Scientist: How does a nanobody grip a surface that mixes exposed hydrocarbon, charged side chains and loop backbone, all competing with water? That is the problem posed by this site on a phosphotyrosine protein phosphatase I domain-containing protein from Basidiomycota.

The target is: MSGPAETKVLAVCLGNICRSPMAEGVLKQIKDENNLPVFVESAGTAAYHEGEYADERTISTLLNHGITMDSLARKVRQSDFNEFDHILAMDGSNLSNLLKIAPKNCKADVKLFGSYGDGKAIQDPYYGGQMGFSKTYEQCLKYGKAFYESLGYTLNAI

The starting nanobody is: QVQLVESGGGLVQAGGSLRLSCAASGSTRIPQVMGWYRQAPGKQRDFLAVILLSGRIYYADSVKGRFTISRDNAKNTAYLQMNSLKVEDTAVYYCAASYRVNTPFSYWGQGTQVTVSS

Predicted complex (target, then binder):
Amino acid sequence: MSGPAETKVLAVCLGNICRSPMAEGVLKQIKDENNLPVFVESAGTAAYHEGEYADERTISTLLNHGITMDSLARKVRQSDFNEFDHILAMDGSNLSNLLKIAPKNCKADVKLFGSYGDGKAIQDPYYGGQMGFSKTYEQCLKYGKAFYESLGYTLNAI
Amino acid sequence: QVQLVESGGGLVQAGGSLRLSCAASGSTRIPQVMGWYRQAPGKQRDFLAVILLSGRIYYADSVKGRFTISRDNAKNTAYLQMNSLKVEDTAVYYCAASYRVNTPFSYWGQGTQVTVSS
Repeated sequence: MSGPAETKVLAVCLGNICRSPMAEGVLKQIKDENNLPVFVESAGTAAYHEGEYADERTISTLLNHGITMDSLARKVRQSDFNEFDHILAMDGSNLSNLLKIAPKNCKADVKLFGSYGDGKAIQDPYYGGQMGFSKTYEQCLKYGKAFYESLGYTLNAI
Repeated sequence: QVQLVESGGGLVQAGGSLRLSCAASGSTRIPQVMGWYRQAPGKQRDFLAVILLSGRIYYADSVKGRFTISRDNAKNTAYLQMNSLKVEDTAVYYCAASYRVNTPFSYWGQGTQVTVSS
């Protein structure tokens, strides 16, 4: 059985342990609640944490909203630019780094995630307190809904 | 269809212990993730504990050291052992399950009341 073509989305931050796993979890929640034909993954611009689980503060924040996260961190690959339709950078540094390594034949639309909302970056909460992770969740929710709406979906609450 | 049924709730004095059970039925598959949440009147649902089929466990900071989650895969059942109970632990306790990791929980129980008296 074949279904509609699946849109592939990659969320990207620096280390792939705080912000981009949060974005991955939230984007998956929205697509599952709305039965959207979307595949979601996350990665980092650096390999500092490759093979590690997400930061426990990210995991606990997602769990507070009923979202599980057990993915391992990975670095962005050159092939991602031609396998994904959308690459969503968490901040301006992530975006700049992605654009520097994107191939000339890049298929993916590479944008700041906040550009779908208020245009703000999702700041790195790694060295801050727990409140930064709650703010990250709220930004990902707002931008994630707007992102799917920009693709033409109508989102319904359960 | 998958159903989650919690049991083991009730009235207990502060400092006491209680063991909750959550049996999953209606599927031949083993849940990948089982977890426990609670909700006090007028408050948001709070995460407590989760256990993955891989054996990984996460606890909320508020219950770490007092609550222990475990599972019996042969019975498709998760357990929450609650020790050193406080009045603030009074809530309806909900079981949650998913048959895939890295997804929202798909199944929720109806809940069991836990009341901790001083």

Colleague: Numbering runs sequentially along each chain, not by an antibody scheme. The structures and the direction of every binding change are computed, with no measurement to confirm them.

Scientist: Each candidate alters the incumbent, the best nanobody so far. What about Val50Trp/Asn102Leu/Pro104Glu? In CDR2, Val50 rests on target Leu63. In CDR3, Asn102 hydrogen-bonds to target Asp70 and Ser71, and Pro104 meets target Gln29.

Colleague: This is expected to be a much weaker binder. No reliable pose emerges, so causes are guesses: tryptophan may crowd the helix, and leucine's side chain cannot hydrogen-bond.

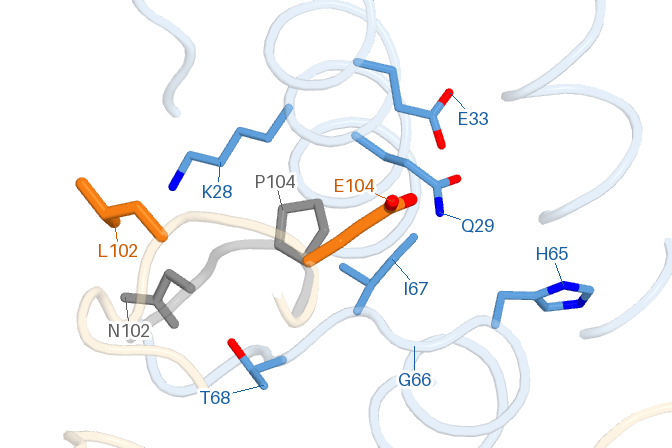
Asn102Leu/Pro104Glu laid onto the incumbent's pose near target Lys28, Gln29 and Thr68, with old side chains gray, new ones orange and target residues blue. Throughout, dashed lines are the polar contacts of just the one model drawn; the description keeps to bonds found in a majority of the models.

Scientist: And Arg56Tyr/Arg100Tyr/Pro104Gly? CDR2's Arg56 lies against target Tyr53 and forms a salt bridge with Asp70. Arg100 grazes target Asp32 and Thr68, while Pro104 touches Gln29.

Colleague: Affinity is expected to fall sharply, and the placement is uncertain. Removing positive charges beside aspartates could hurt, as could loosening the loop.

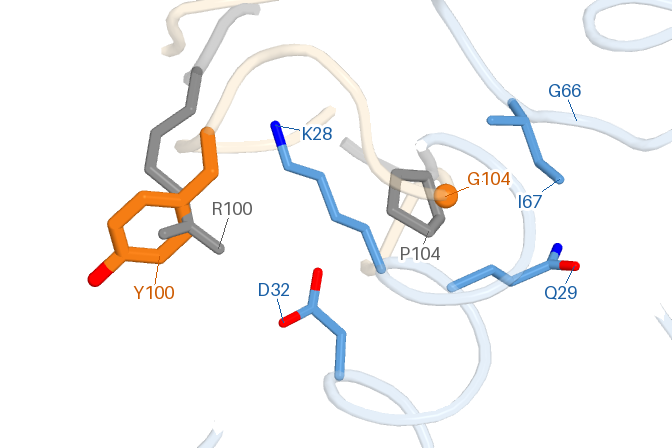
Arg100Tyr/Pro104Gly near target Lys28, Gln29 and Asp32.

Scientist: Val50Phe/Asn102Lys changes the residues facing target Leu63 and Ser71. What happens?

Colleague: A far weaker binder is expected, with no dependable pose. The ring may be too bulky, and lysine may bring its charge too near target Lys28.

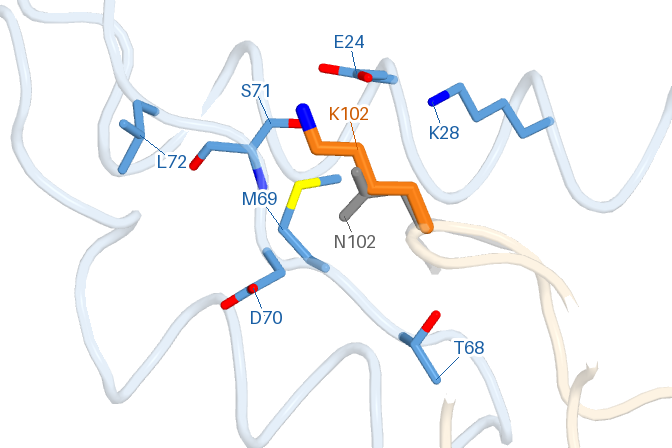
Asn102Lys laid onto the incumbent's pose near target Lys28, Asp70 and Ser71.

Scientist: What of Leu52Lys/Arg56Leu/Pro104Gly? Leu52 and Arg56 both meet target Asp70, and Pro104 meets Gln29.

Colleague: These are expected to reduce affinity greatly, leaving the complex poorly defined. Perhaps a charge at binder position 52 cannot stand in for one at 56, though the glycine could also be responsible.

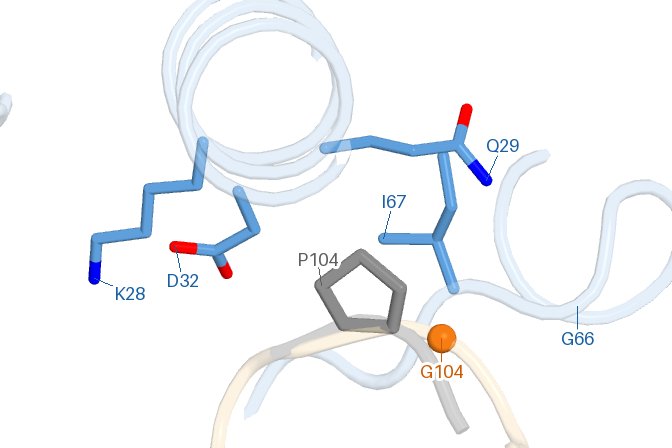
Pro104Gly near target Gln29, Asp32 and Gly66.

Scientist: Take Leu52Phe/Asn102Leu. Leu52 leans on target Asp70, and Asn102 bonds to the Ser71 side chain and the neighboring backbone.

Colleague: That is expected to be a weaker binder. Phe52 reaches target Thr68 as well as Asp70. Leu102 fits against target Lys28 and Met69 through Ser71 but lacks the bonds to Asp70 and Ser71, and packing probably cannot repay that loss.

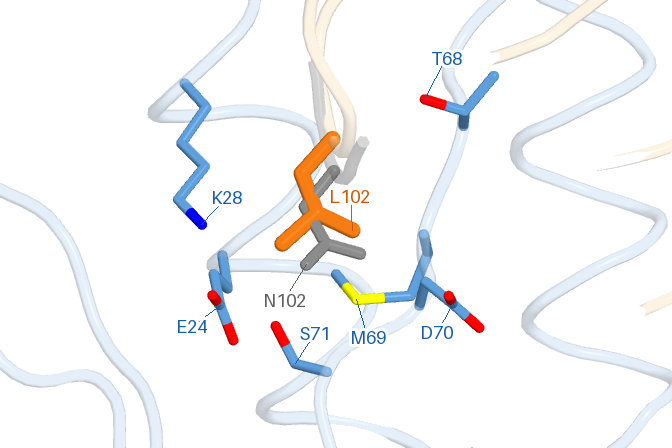
Asn102Leu near target Lys28, Met69, Asp70 and Ser71.

Scientist: How about Thr103Gly/Pro104Leu? Thr103 bonds through its backbone to target Thr68, and Pro104 sits against Gln29.

Colleague: The pair is expected to enhance affinity, and it becomes the incumbent. Gly103 keeps those bonds, which need no side chain, while Leu104 only brushes target Gln29, Asp32 and their surroundings. Binder Val101 gains a backbone bond to Thr68 as Asn102 loses one. The freer loop may settle better, but neither replacement can be credited alone.

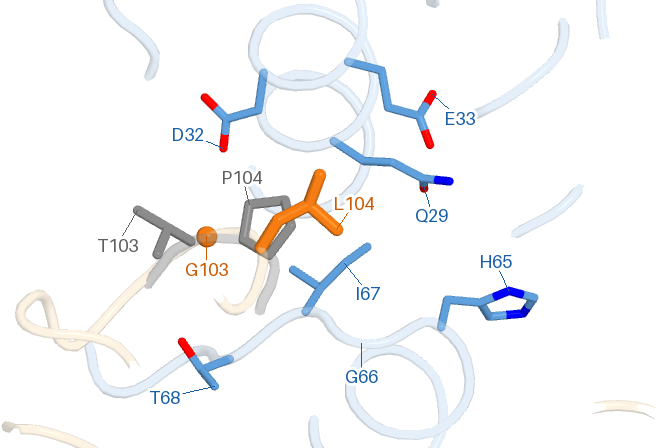
Thr103Gly/Pro104Leu near target Gln29, Asp32 and Thr68.

Scientist: Then Arg56Met/Leu104Asn? Arg56 pairs with target Asp70, and Leu104 makes light contact around Asp32.

Colleague: A large drop in affinity is expected, without a trustworthy pose. Methionine offers a long side chain but no salt bridge, which may matter; the asparagine's share is unknown.

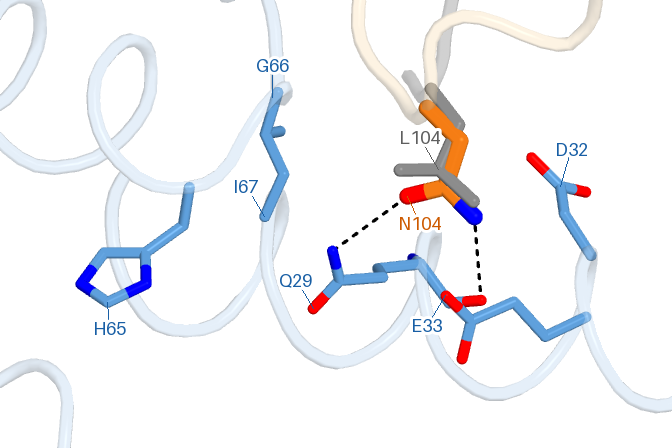
Leu104Asn near target Gln29, Asp32 and Glu33.

Scientist: Consider Arg56Lys/Gly103Asp/Phe105Tyr. Arg56 meets target Asp70, and Gly103 bonds to Thr68. Phe105 covers target Gly66 and Thr68, bonding backbone to backbone with Gly66.

Colleague: It is expected to be a far weaker binder, and no convincing pose appears. Keeping a positive charge at 56 is not enough here. Aspartate or the added hydroxyl might disturb the close backbone pairing.

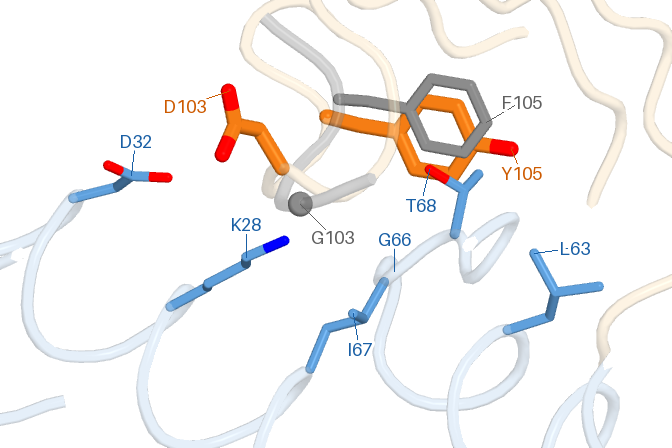
Gly103Asp/Phe105Tyr near target Asp32, Gly66 and Thr68.

Scientist: What does Tyr58Phe/Asn102Ile do? Tyr58 lies on target Ile59 and Leu63, while Asn102 bonds to Asp70 and Ser71.

Colleague: It is expected to reduce affinity. Phe58 keeps the same partners, and binder Val101 gains backbone bonds to target Met69 and Asp70. Ile102 touches target Lys28, Met69 and Ser71 and bonds through its backbone to Thr68, but asparagine's side-chain bonds vanish, the likelier cost.

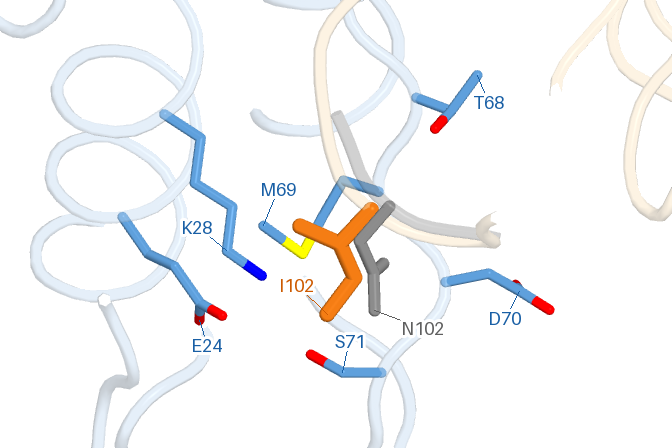
Asn102Ile near target Lys28, Met69 and Ser71.

Scientist: And Pro31Phe/Tyr58Phe/Val101Thr? CDR1's Pro31 has no lasting target contact, and Tyr58 covers target Ile59 and Leu63. Val101 touches target Asp70 and bonds through its backbone to Thr68.

Colleague: A stronger binder is expected, so all three enter the incumbent. Phe31 makes no steady contact, Phe58 keeps its hydrophobic partners, and Thr101 retains the Thr68 bond but leaves Asp70. Binder Asn102 regains its own Thr68 bond. The hydroxyl at 58 looks dispensable, but these contacts do not clearly explain the gain.

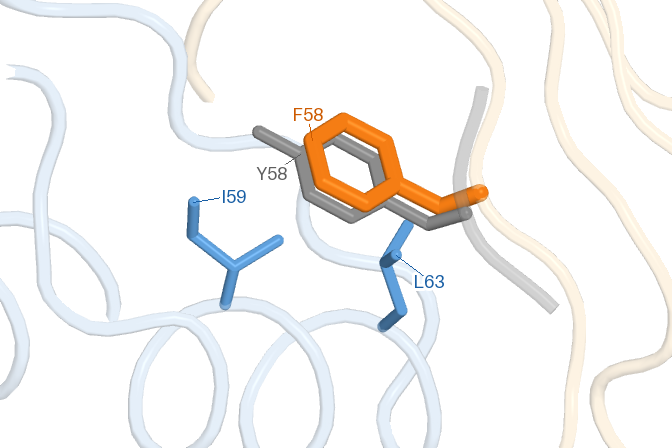
Tyr58Phe beside target Ile59 and Leu63.

Scientist: What about Leu52Tyr/Ser98Asn? Leu52 rests on target Asp70, while CDR3's Ser98 has no stable partner on the target.

Colleague: Together they are expected to enhance affinity, and both are carried forward. Tyr52 stays on Asp70, and Asn98 finds no partner either. Binder Phe58 now also reaches target Glu56 and Ser60, although Asn102 loses its Thr68 bond. CDR2 may sit more snugly against the helix.

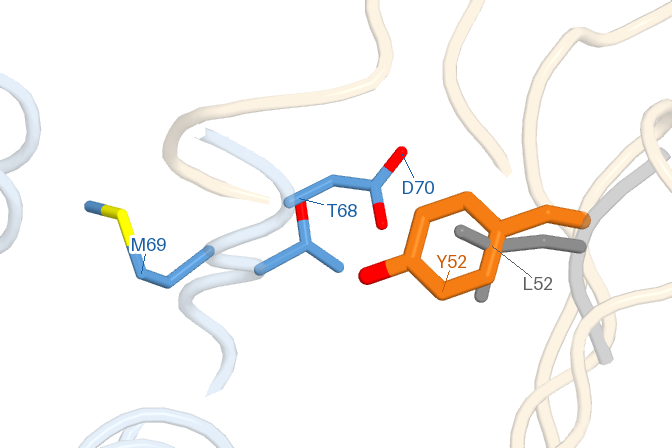
Leu52Tyr near target Thr68, Met69 and Asp70.

Scientist: How does Val33Ile/Asn102Leu fare? CDR1's Val33 touches target Thr68, and Asn102 still bonds to Asp70 and Ser71.

Colleague: This candidate is expected to be a much weaker binder. Ile33 keeps Thr68, and Leu102 contacts target Met69 and Asp70 with a backbone bond to Thr68. The Asp70 and Ser71 bonds disappear, as does a hold binder Leu104 has acquired on target Asp32, suggesting the loop shifts.

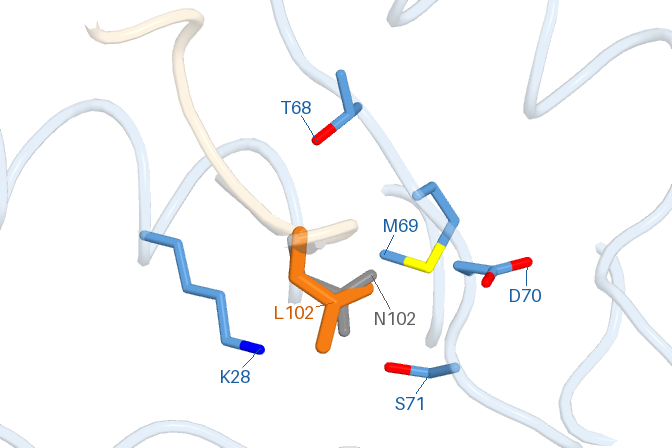
Asn102Leu near target Thr68, Met69, Asp70 and Ser71.

Scientist: And Thr101Tyr/Asn102Thr? Thr101's backbone bonds to target Thr68, beside Asn102's bonds to Asp70 and Ser71.

Colleague: Affinity is expected to decline. Tyr101 keeps its backbone bond and Thr102 preserves the bonds to Asp70 and Ser71, yet binder Leu104 loses its backbone bond to target Asp32. Hydrogen bonding at 102 therefore seems insufficient by itself; the shape of either side chain may matter.

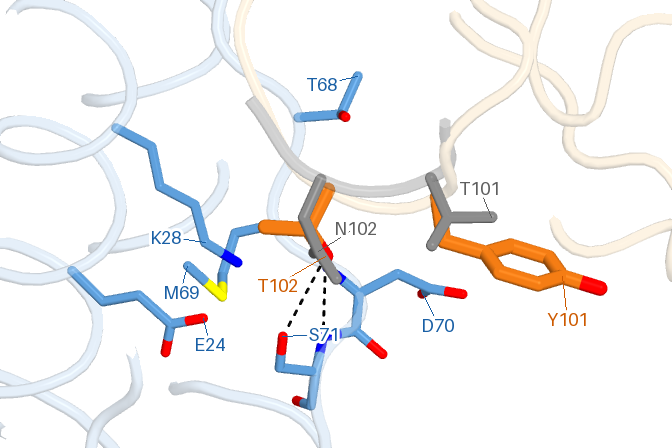
Thr101Tyr/Asn102Thr near target Thr68, Asp70 and Ser71.

Scientist: What of Arg56Tyr/Phe105Ser? Arg56 meets target Tyr53 and Asp70, and Phe105 covers Gly66 and Thr68.

Colleague: They are expected to reduce affinity severely. Tyr56 touches both partners without a salt bridge, and Ser105 scarcely reaches Gly66. Despite a few new contacts, binder Val33, Tyr37 and Val50 lose packing against target Thr68, Gly66 and Leu63 respectively, and binder Asp61 nears the like-charged target Glu56. The whole nanobody probably sits differently.

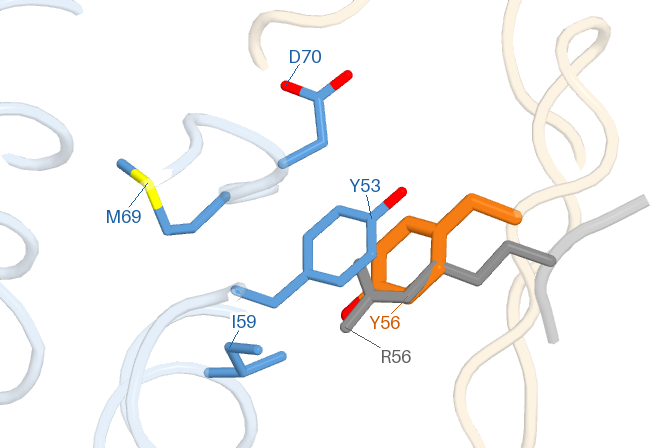
Arg56Tyr near target Tyr53, Ile59 and Asp70.

Scientist: Tyr52Leu/Thr101Val restores two starting residues, where Tyr52 touches target Asp70 and Thr101 bonds to Thr68. What follows?

Colleague: A weaker binder is expected. Leu52 and Val101 both touch Asp70, and the Thr68 bond remains. However, binder Asn102 stops packing against Asp70, and Phe58 loses target Glu56 and Ser60. Those helix contacts come and go with Tyr52, hinting at an indirect role, though it never changes alone.

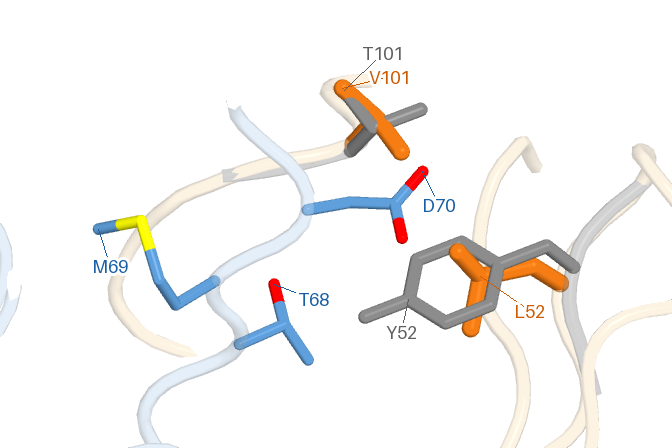
Tyr52Leu/Thr101Val near target Thr68, Met69 and Asp70.

Scientist: How about Arg56Gly/Phe58Trp? Arg56 engages target Tyr53 and Asp70, while Phe58 spans target Glu56, Ile59, Ser60 and Leu63.

Colleague: The combination is expected to reduce affinity. Gly56 has no lasting contact, and Trp58 keeps only Ile59. Binder Asn102 gives up its bonds to the Asp70 and Ser71 backbone. New bonds from binder Thr101 to target Asp70 and from Asn102 to target Lys28 apparently do not compensate.

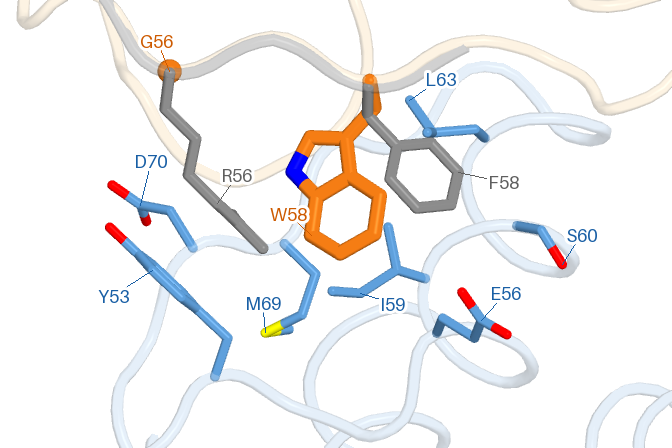
Arg56Gly/Phe58Trp near target Tyr53, Ile59, Leu63 and Asp70.

Scientist: And Val50Leu/Tyr52Phe/Phe105Arg? The old residues rest on target Leu63, Asp70, and Gly66 with Thr68, respectively.

Colleague: This is expected to be a far weaker binder, with no settled pose. Leucine may overfill the space at 50, or arginine may be a poor substitute for the flat ring at 105.

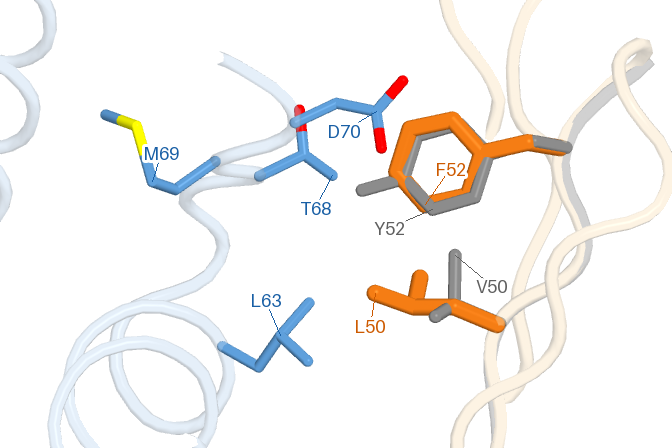
Val50Leu/Tyr52Phe laid onto the incumbent's pose near target Leu63, Thr68 and Asp70.

Scientist: Which design comes out best overall?

Colleague: The one carrying Pro31Phe/Leu52Tyr/Tyr58Phe/Ser98Asn/Val101Thr/Thr103Gly/Pro104Leu. It is expected to be a much stronger binder than the start, and its interface is confidently predicted.

Its sequence is: QVQLVESGGGLVQAGGSLRLSCAASGSTRIFQVMGWYRQAPGKQRDFLAVIYLSGRIFYADSVKGRFTISRDNAKNTAYLQMNSLKVEDTAVYYCAANYRTNGLFSYWGQGTQVTVSS

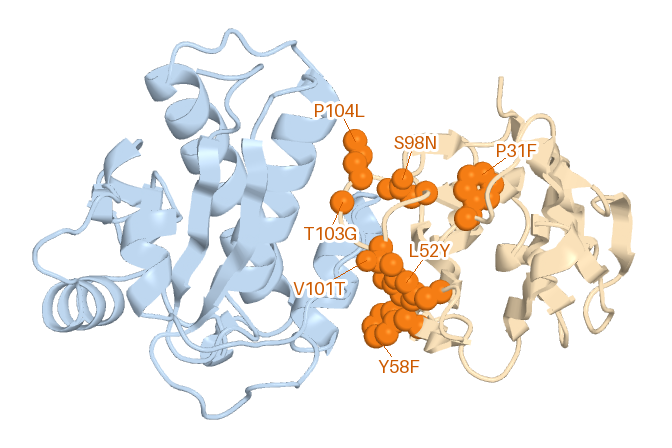
The final complex, with the target pale blue, the binder pale orange and side chains differing from the start as orange spheres.

Scientist: So what does this target want from a binder?

Colleague: The predictions favor a CDR3 whose backbone follows the target's loop: Thr101 and Gly103 bond to target Thr68, Leu104 to Asp32, and Phe105 to Gly66, which its ring also covers. Binder Asn102 supplies a compact amide for target Asp70 and Ser71. Binder Arg100 pairs with target Asp32, though it also sits near the like-charged Lys31.

Around target Leu63, they favor hydrophobic packing from a small Val50, Phe58, and framework Tyr37 and Phe47, with binder Val33 on target Thr68 nearby. At target Asp70, they favor Arg56 for charge and Tyr52 for packing.

They disfavor enlarging Val50, replacing Arg56 or Phe105, and exchanging Asn102, particularly for side chains that cannot supply its hydrogen bonds. Every candidate changes several residues, so these preferences are inferred from combinations.